An exposed strand on a protein surface poses a particular chemical problem. Its backbone offers hydrogen bonds to a partner strand, but water can supply those too, so a binder must also suit the surrounding mixture of nonpolar, polar and charged side chains. The target here, the gamma subunit of 2-oxoacid:ferredoxin oxidoreductase from a Candidatus Bathyarchaeota archaeon, presented such a strand, flanked by helices and a loop.

Target sequence: MKNRIEVRIAGYGGQGVVLAGQILGKAAVYDGKNALQTQSYGAEARGSAARSEVIISDGKINFPAVRKCDILVAMNHESLNKHLEALKENGILIVDSTYVKEIPETKAKVYKVPATETAQKTFGASLYANMVMLGALAKITNLVSVEALEKAIKESVPPKNVETNITALKKGLQF

Starting minibinder, 68 residues: MNLVVFIVIYKHKDETYIMMSLSKDDAIERLLRYLKNNGIKVEPEKVRIVDDRGRPYTDMGLIRKVVN

In silico complex, binder last:
């Protein structure tokens, strides 16, 4: 019946979760699907909490959804704790293990990706952790093609930053 | 190679709703139907349409038709 996947990417405002969601949504569209993105910043969250929700569907996004996601990408411990209850029981949990050291008991399939550590070691900067995580998401889930993600990055970031973001994405594919 | 992604945007309270599709009309219709199904009364003039290269579009006729 319902051929849709809901991904929630959550983190701090400076961790690029909104951009990651936009790139994921565009990639899904390049792969011939439809994407709905919802993005929110908390009312008091000047640089504290941010989330992006992306629903990817092969044809129909027709009705109010029960707000449990299929995949949760948590960029830090606070985001994991805040959003874990919104993850479906048989869902996929992907965490940045640089910051998330302990994971509450869950029936979800858990993937630990040292995204910030990888970005820091590779580029000297944690800024690209979001693209490492997006690459890991693509590898783990096959939700979108790598080619579509590369095109979405090219169309979403300044030209001078394209190659670095694609490199970060590809580092994520190794997990 | 020259695919253009249409992006239809509506802000309501602290949420931003964004529908992406290769078809402008499809993106408009899907977003507005989603908003209606979630109990959001759409103000047609607040609907923004851009493509993935930042170019703006308008289609008030279709927007008002779907809202009604």

All structures and effects on binding described here were computed, and however reasonable they seem, none was measured.

In the starting model, T16, I18 and M20 on the binder's second strand paired through their backbones with target Q39, Q37 and A35. Binder loops lay against the target's helices, and the binder's first helix met the target loop around I61. Each variant carried one replacement in the binder and was compared with the parent sequence, meaning the best design up to that point.

M20E, on the pairing strand, sent computed binding sharply down. Methionine had rested against target G25, K26 and Q37, whereas the glutamate variant could not be placed reliably on the target. A likely reason was the cost of taking a carboxylate out of water and into a snug site.

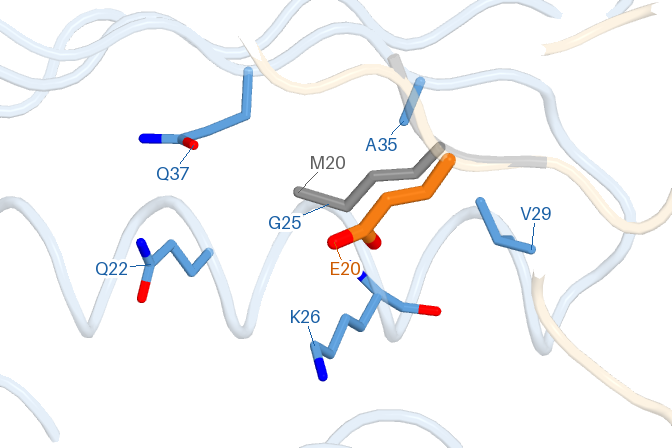
M20E, with the old side chain in gray, the new one in orange, and target residues including G25, K26 and Q37 in blue. Throughout, dashed lines are the polar contacts of just the one model drawn; some don't hold up in repeat predictions, and the text doesn't count them.

With M19W, one position earlier, computed binding went down. The methionine had lain against the nonpolar target residues L36 and I61. No dependable arrangement emerged for the variant, so it could only be inferred that a rigid indole fitted there less well than a flexible chain.

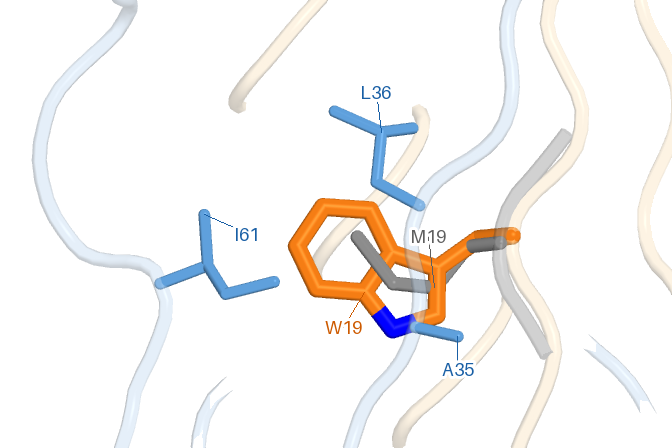
M19W beside target A35, L36 and I61.

The loop replacement D52S drove computed binding up by a large margin. Aspartate had hydrogen-bonded to target Y30, but sat close to the negative charge of target E155. Serine bonded to both, apparently turning a repulsion into a favorable polar contact. This variant became the parent sequence.

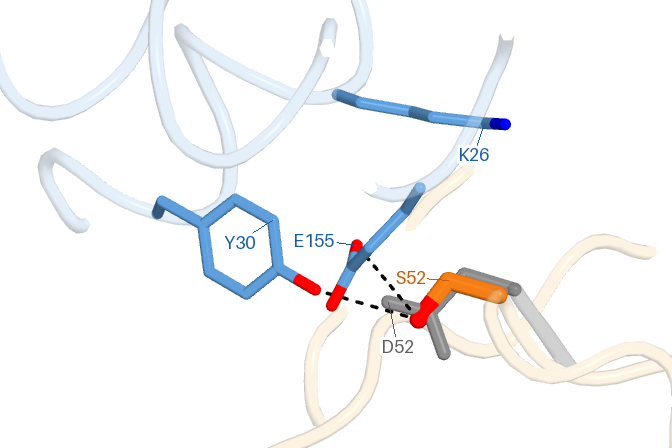
D52S with target K26, Y30 and E155.

At the same position, S52E brought computed binding down. Glutamate still hydrogen-bonded to target Y30 and leaned against both Y30 and E155, but the hydrogen bond to E155 was gone and like charges were neighbors again. That both acids fared worse than serine suggested charge as the cause, and serine stayed.

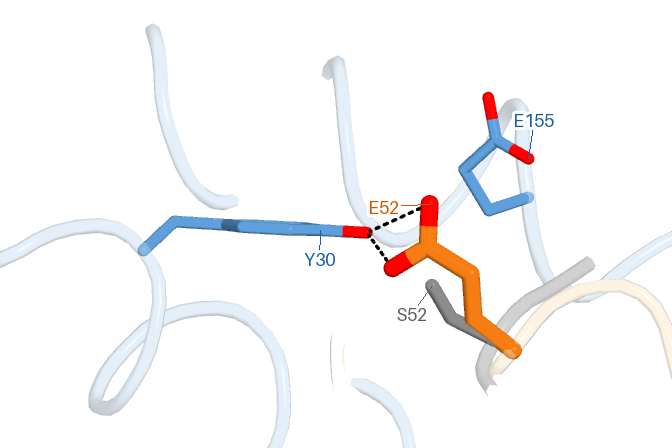
S52E next to target Y30 and E155.

R33L, in the binder's first helix, left computed binding essentially unchanged. Arginine had touched target F63, while leucine touched N62 instead, and binder R30 settled against target K60. The exchange seemed roughly even, and the replacement was not kept.

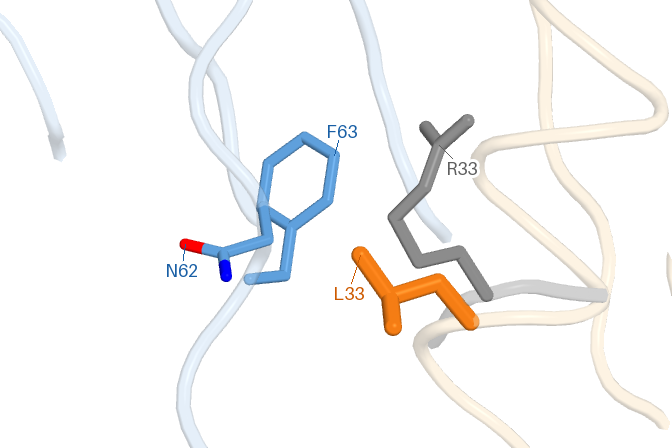
R33L alongside target N62 and F63.

Computed binding went far down with M20D. In place of methionine's fit against target G25, K26 and Q37, there was no trustworthy model of the complex. Aspartate presumably brought the same charge penalty as glutamate, with even less nonpolar surface to offer.

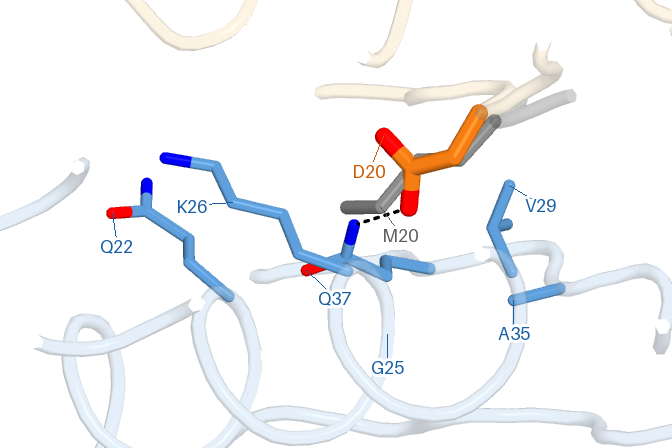
M20D among target G25, K26, A35 and Q37.

V5W, in a binder loop, pushed computed binding steeply down. Tryptophan retained valine's contacts with target V29 and Y30 and also reached K26, but binder S52 lost its hydrogen bonds to target Y30 and E155. The large ring probably disturbed that neighboring arrangement at a cost greater than its added contact could repay.

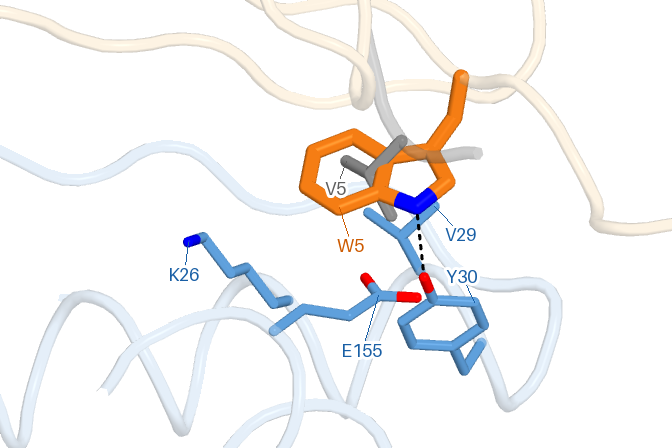
V5W with target K26, V29, Y30 and E155.

For M20Q, computed binding went down heavily. Glutamine preserved the backbone bond to target A35 and the contact with K26, but no longer lay against G25 or Q37, and binder S52 lost its bond to target E155. Since glutamine is neutral and about as long as methionine, polarity even without charge appeared costly here.

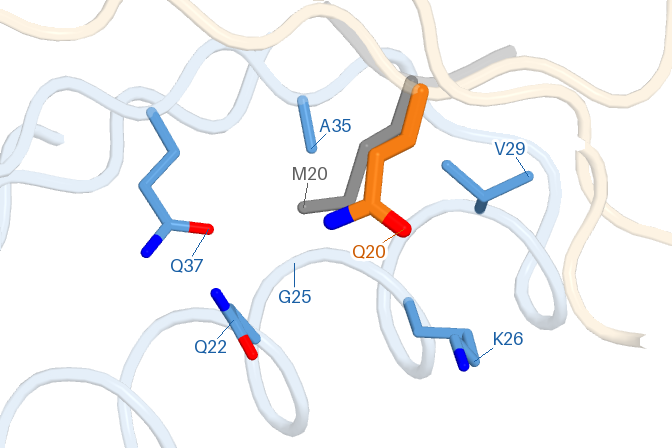
M20Q near target G25, K26, A35 and Q37.

Computed binding held steady with L22W, in the loop after the pairing strand. Leucine had sat against target V29, which tryptophan only grazed, while binder L3 gained a contact with target Y30. The gain may have offset the loss, and the parent sequence kept leucine.

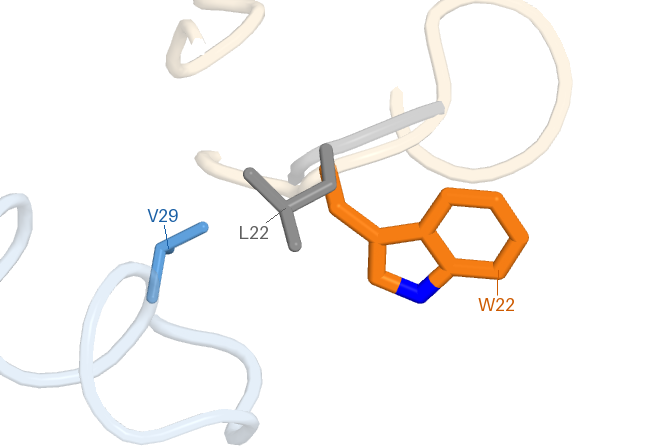
L22W beside target V29.

Another loop replacement, V4W, took computed binding a long way down. Valine had hardly reached target Y30, and the variant had no reliable bound position. The contacts did not explain so large an effect, though tryptophan may have disrupted the binder's own fold.

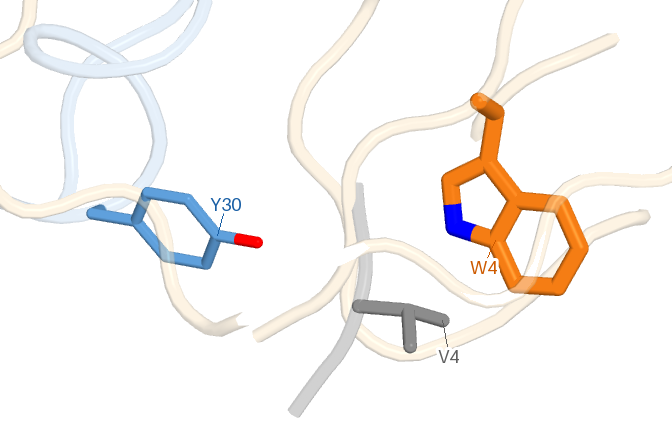
V4W near target Y30, with the variant superimposed on the pose of the parent sequence.

M20N moved computed binding down. Asparagine maintained the backbone bond to target A35, touched V29 and hydrogen-bonded to Q37, while binder R30 gained contact with target K60. Methionine's packing against target G25 and K26 was lost, however. The new hydrogen bond might explain why the decline was milder than with the other polar residues.

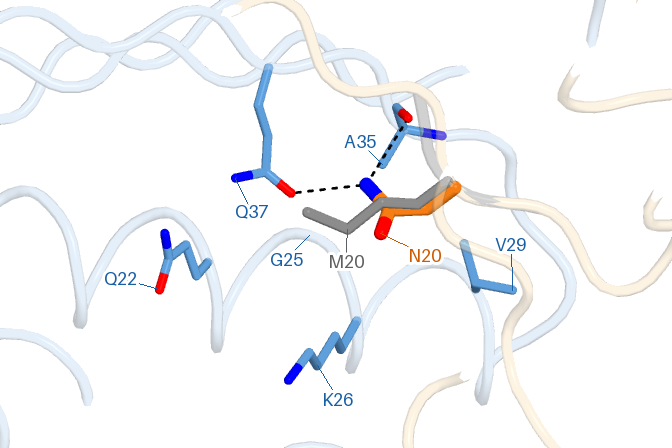
M20N with target G25, K26, V29, A35 and Q37.

When M20E was made in the parent sequence carrying S52, computed binding again went sharply down. This time the complex could be modelled: glutamate kept the backbone bond to target A35 and touched G25, but lacked methionine's contacts with K26 and Q37. Strand pairing alone seemed unable to make up for an unsuitable side chain.

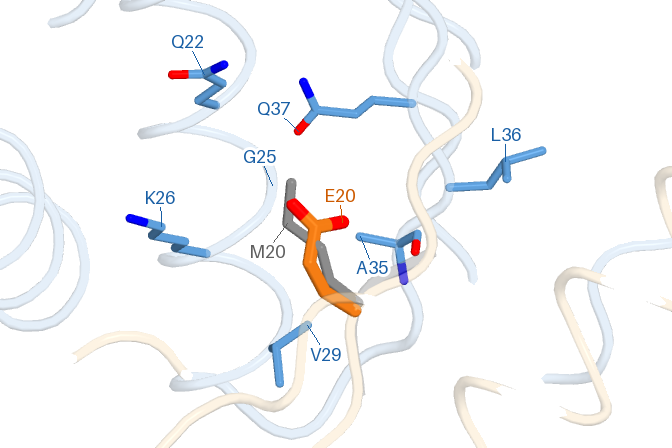
M20E amid target G25, K26, A35, L36 and Q37.

Toward the other end of the strand, E15D made no appreciable difference to computed binding. Glutamate's salt bridge with target R51 gave way to a hydrogen bond from the shorter aspartate to target S40, and binder N37 gained a bond to the backbone of target N62. These polar contacts were perhaps of similar worth.

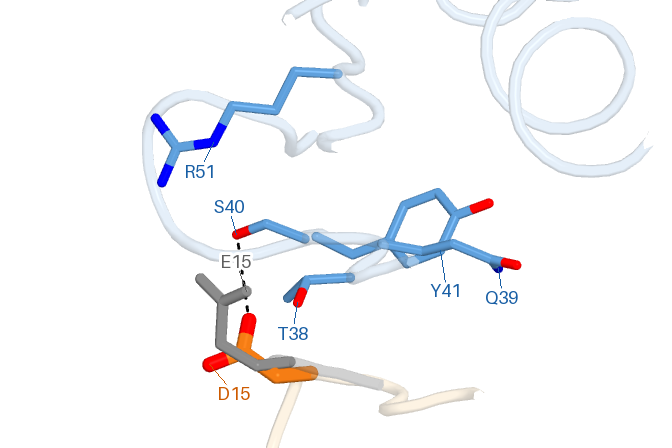
E15D with target T38, Q39, S40, Y41 and R51.

E15W also left computed binding about level. Tryptophan gave up the salt bridge and spread across target T38, Q39, S40 and R51. The position therefore seemed to accept either polar bonding or broad packing, and glutamate remained in the parent sequence.

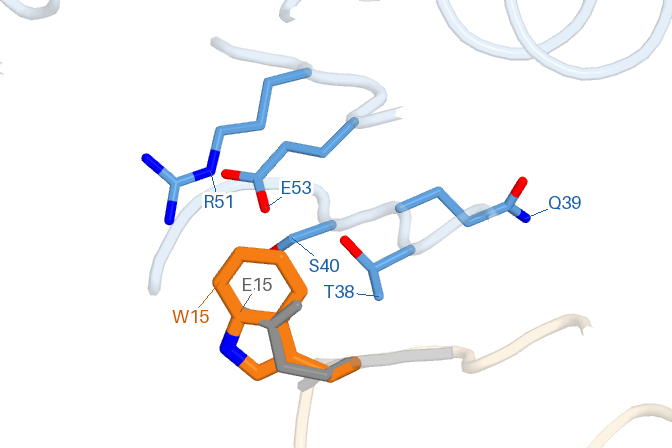
E15W beside target T38, Q39, S40, R51 and E53.

With R30M, in the first helix, computed binding went up strongly. Arginine had hydrogen-bonded to the backbone of target G59, whereas methionine nestled against target N34, K60 and I61. Binder D26 gained a salt bridge with target K60, binder S21 gained a hydrogen bond to target N34, and the packing of binder M20 shifted from target Q37 to A35. Removing a positive charge near K60 while supplying a flexible nonpolar chain plausibly improved the fit of the whole region. This variant, which retained S52, became the parent sequence.

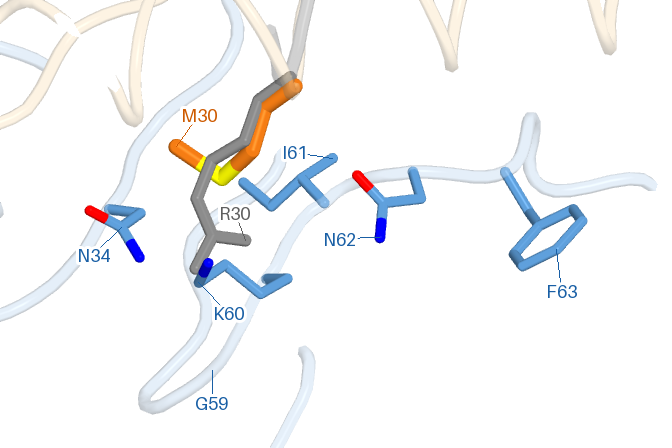
R30M among target N34, G59, K60 and I61.

Farther along that helix, N38S had no clear effect on computed binding. Asparagine had rested on target P64, which the smaller serine scarcely reached. That contact probably contributed little, and the replacement was not carried forward.

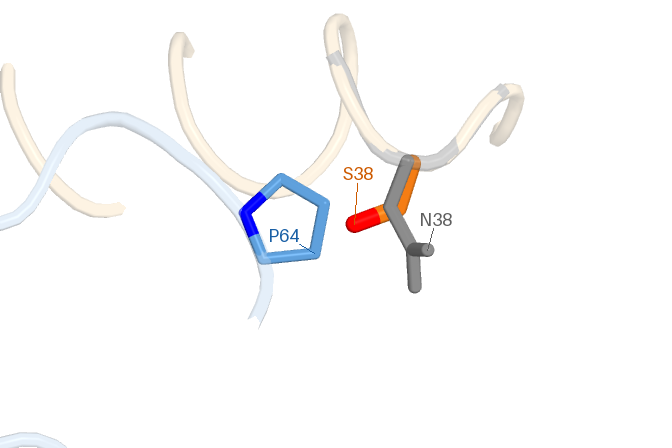
N38S next to target P64.

Computed binding went down with M30N. Of methionine's partners on the target, N34, K60 and I61, asparagine retained only K60. The salt bridge from binder D26 to target K60 disappeared, as did the contact of binder N37 with target F63. Merely removing arginine's charge thus seemed not to account for all of methionine's advantage, and its length and nonpolar surface probably mattered too.

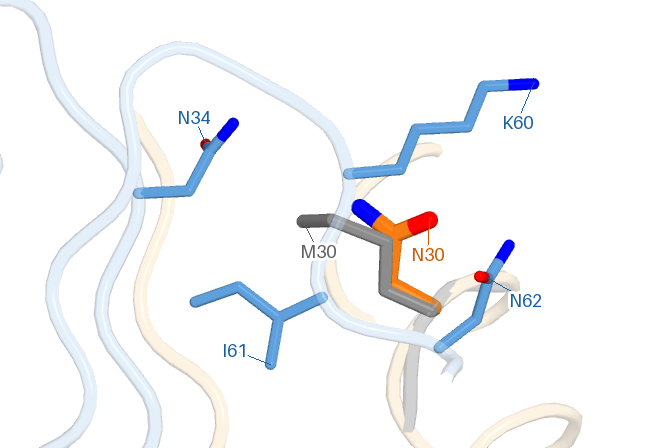
M30N with target N34, K60, I61 and N62.

The best design overall combined D52S and R30M. Its computed binding was far above that of the starting design, and its interface was predicted with confidence.

Final sequence: MNLVVFIVIYKHKDETYIMMSLSKDDAIEMLLRYLKNNGIKVEPEKVRIVDSRGRPYTDMGLIRKVVN

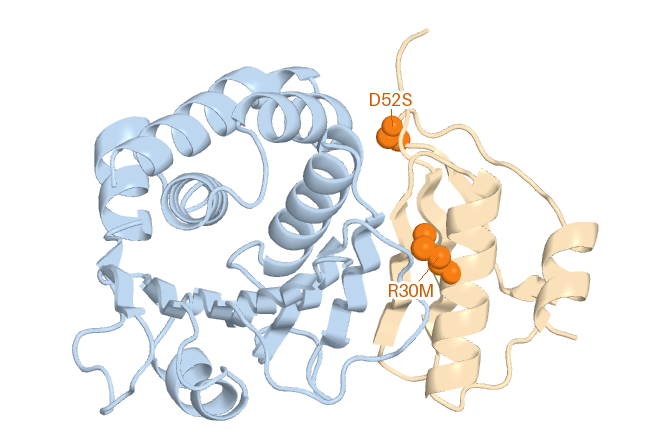
The final complex, with the target in pale blue, the binder in pale orange, and the changed binder side chains M30 and S52 as orange spheres.

Taken together, the predictions favored a binder strand that paired through positions 16, 18 and 20 with target Q39, Q37 and A35, supported by flexible nonpolar side chains. Methionine was the preferred residue among those tried at binder position 19, against target L36 and I61, at position 20, against target G25 and K26, and at position 30, against target N34, K60 and I61. Position 52 was best served by a small, neutral side chain able to hydrogen-bond to target Y30 and E155. In the final model, binder Y34 also covered much of the target loop and binder D26 paired with target K60, although neither position was varied.

Binder positions 15, 22, 33 and 38 tolerated the replacements tried, without predicted gain. The predictions argued against acids or amides at position 20, arginine or a short polar chain at 30, negative charge at 52, and the bulk of tryptophan at 4, 5 or 19.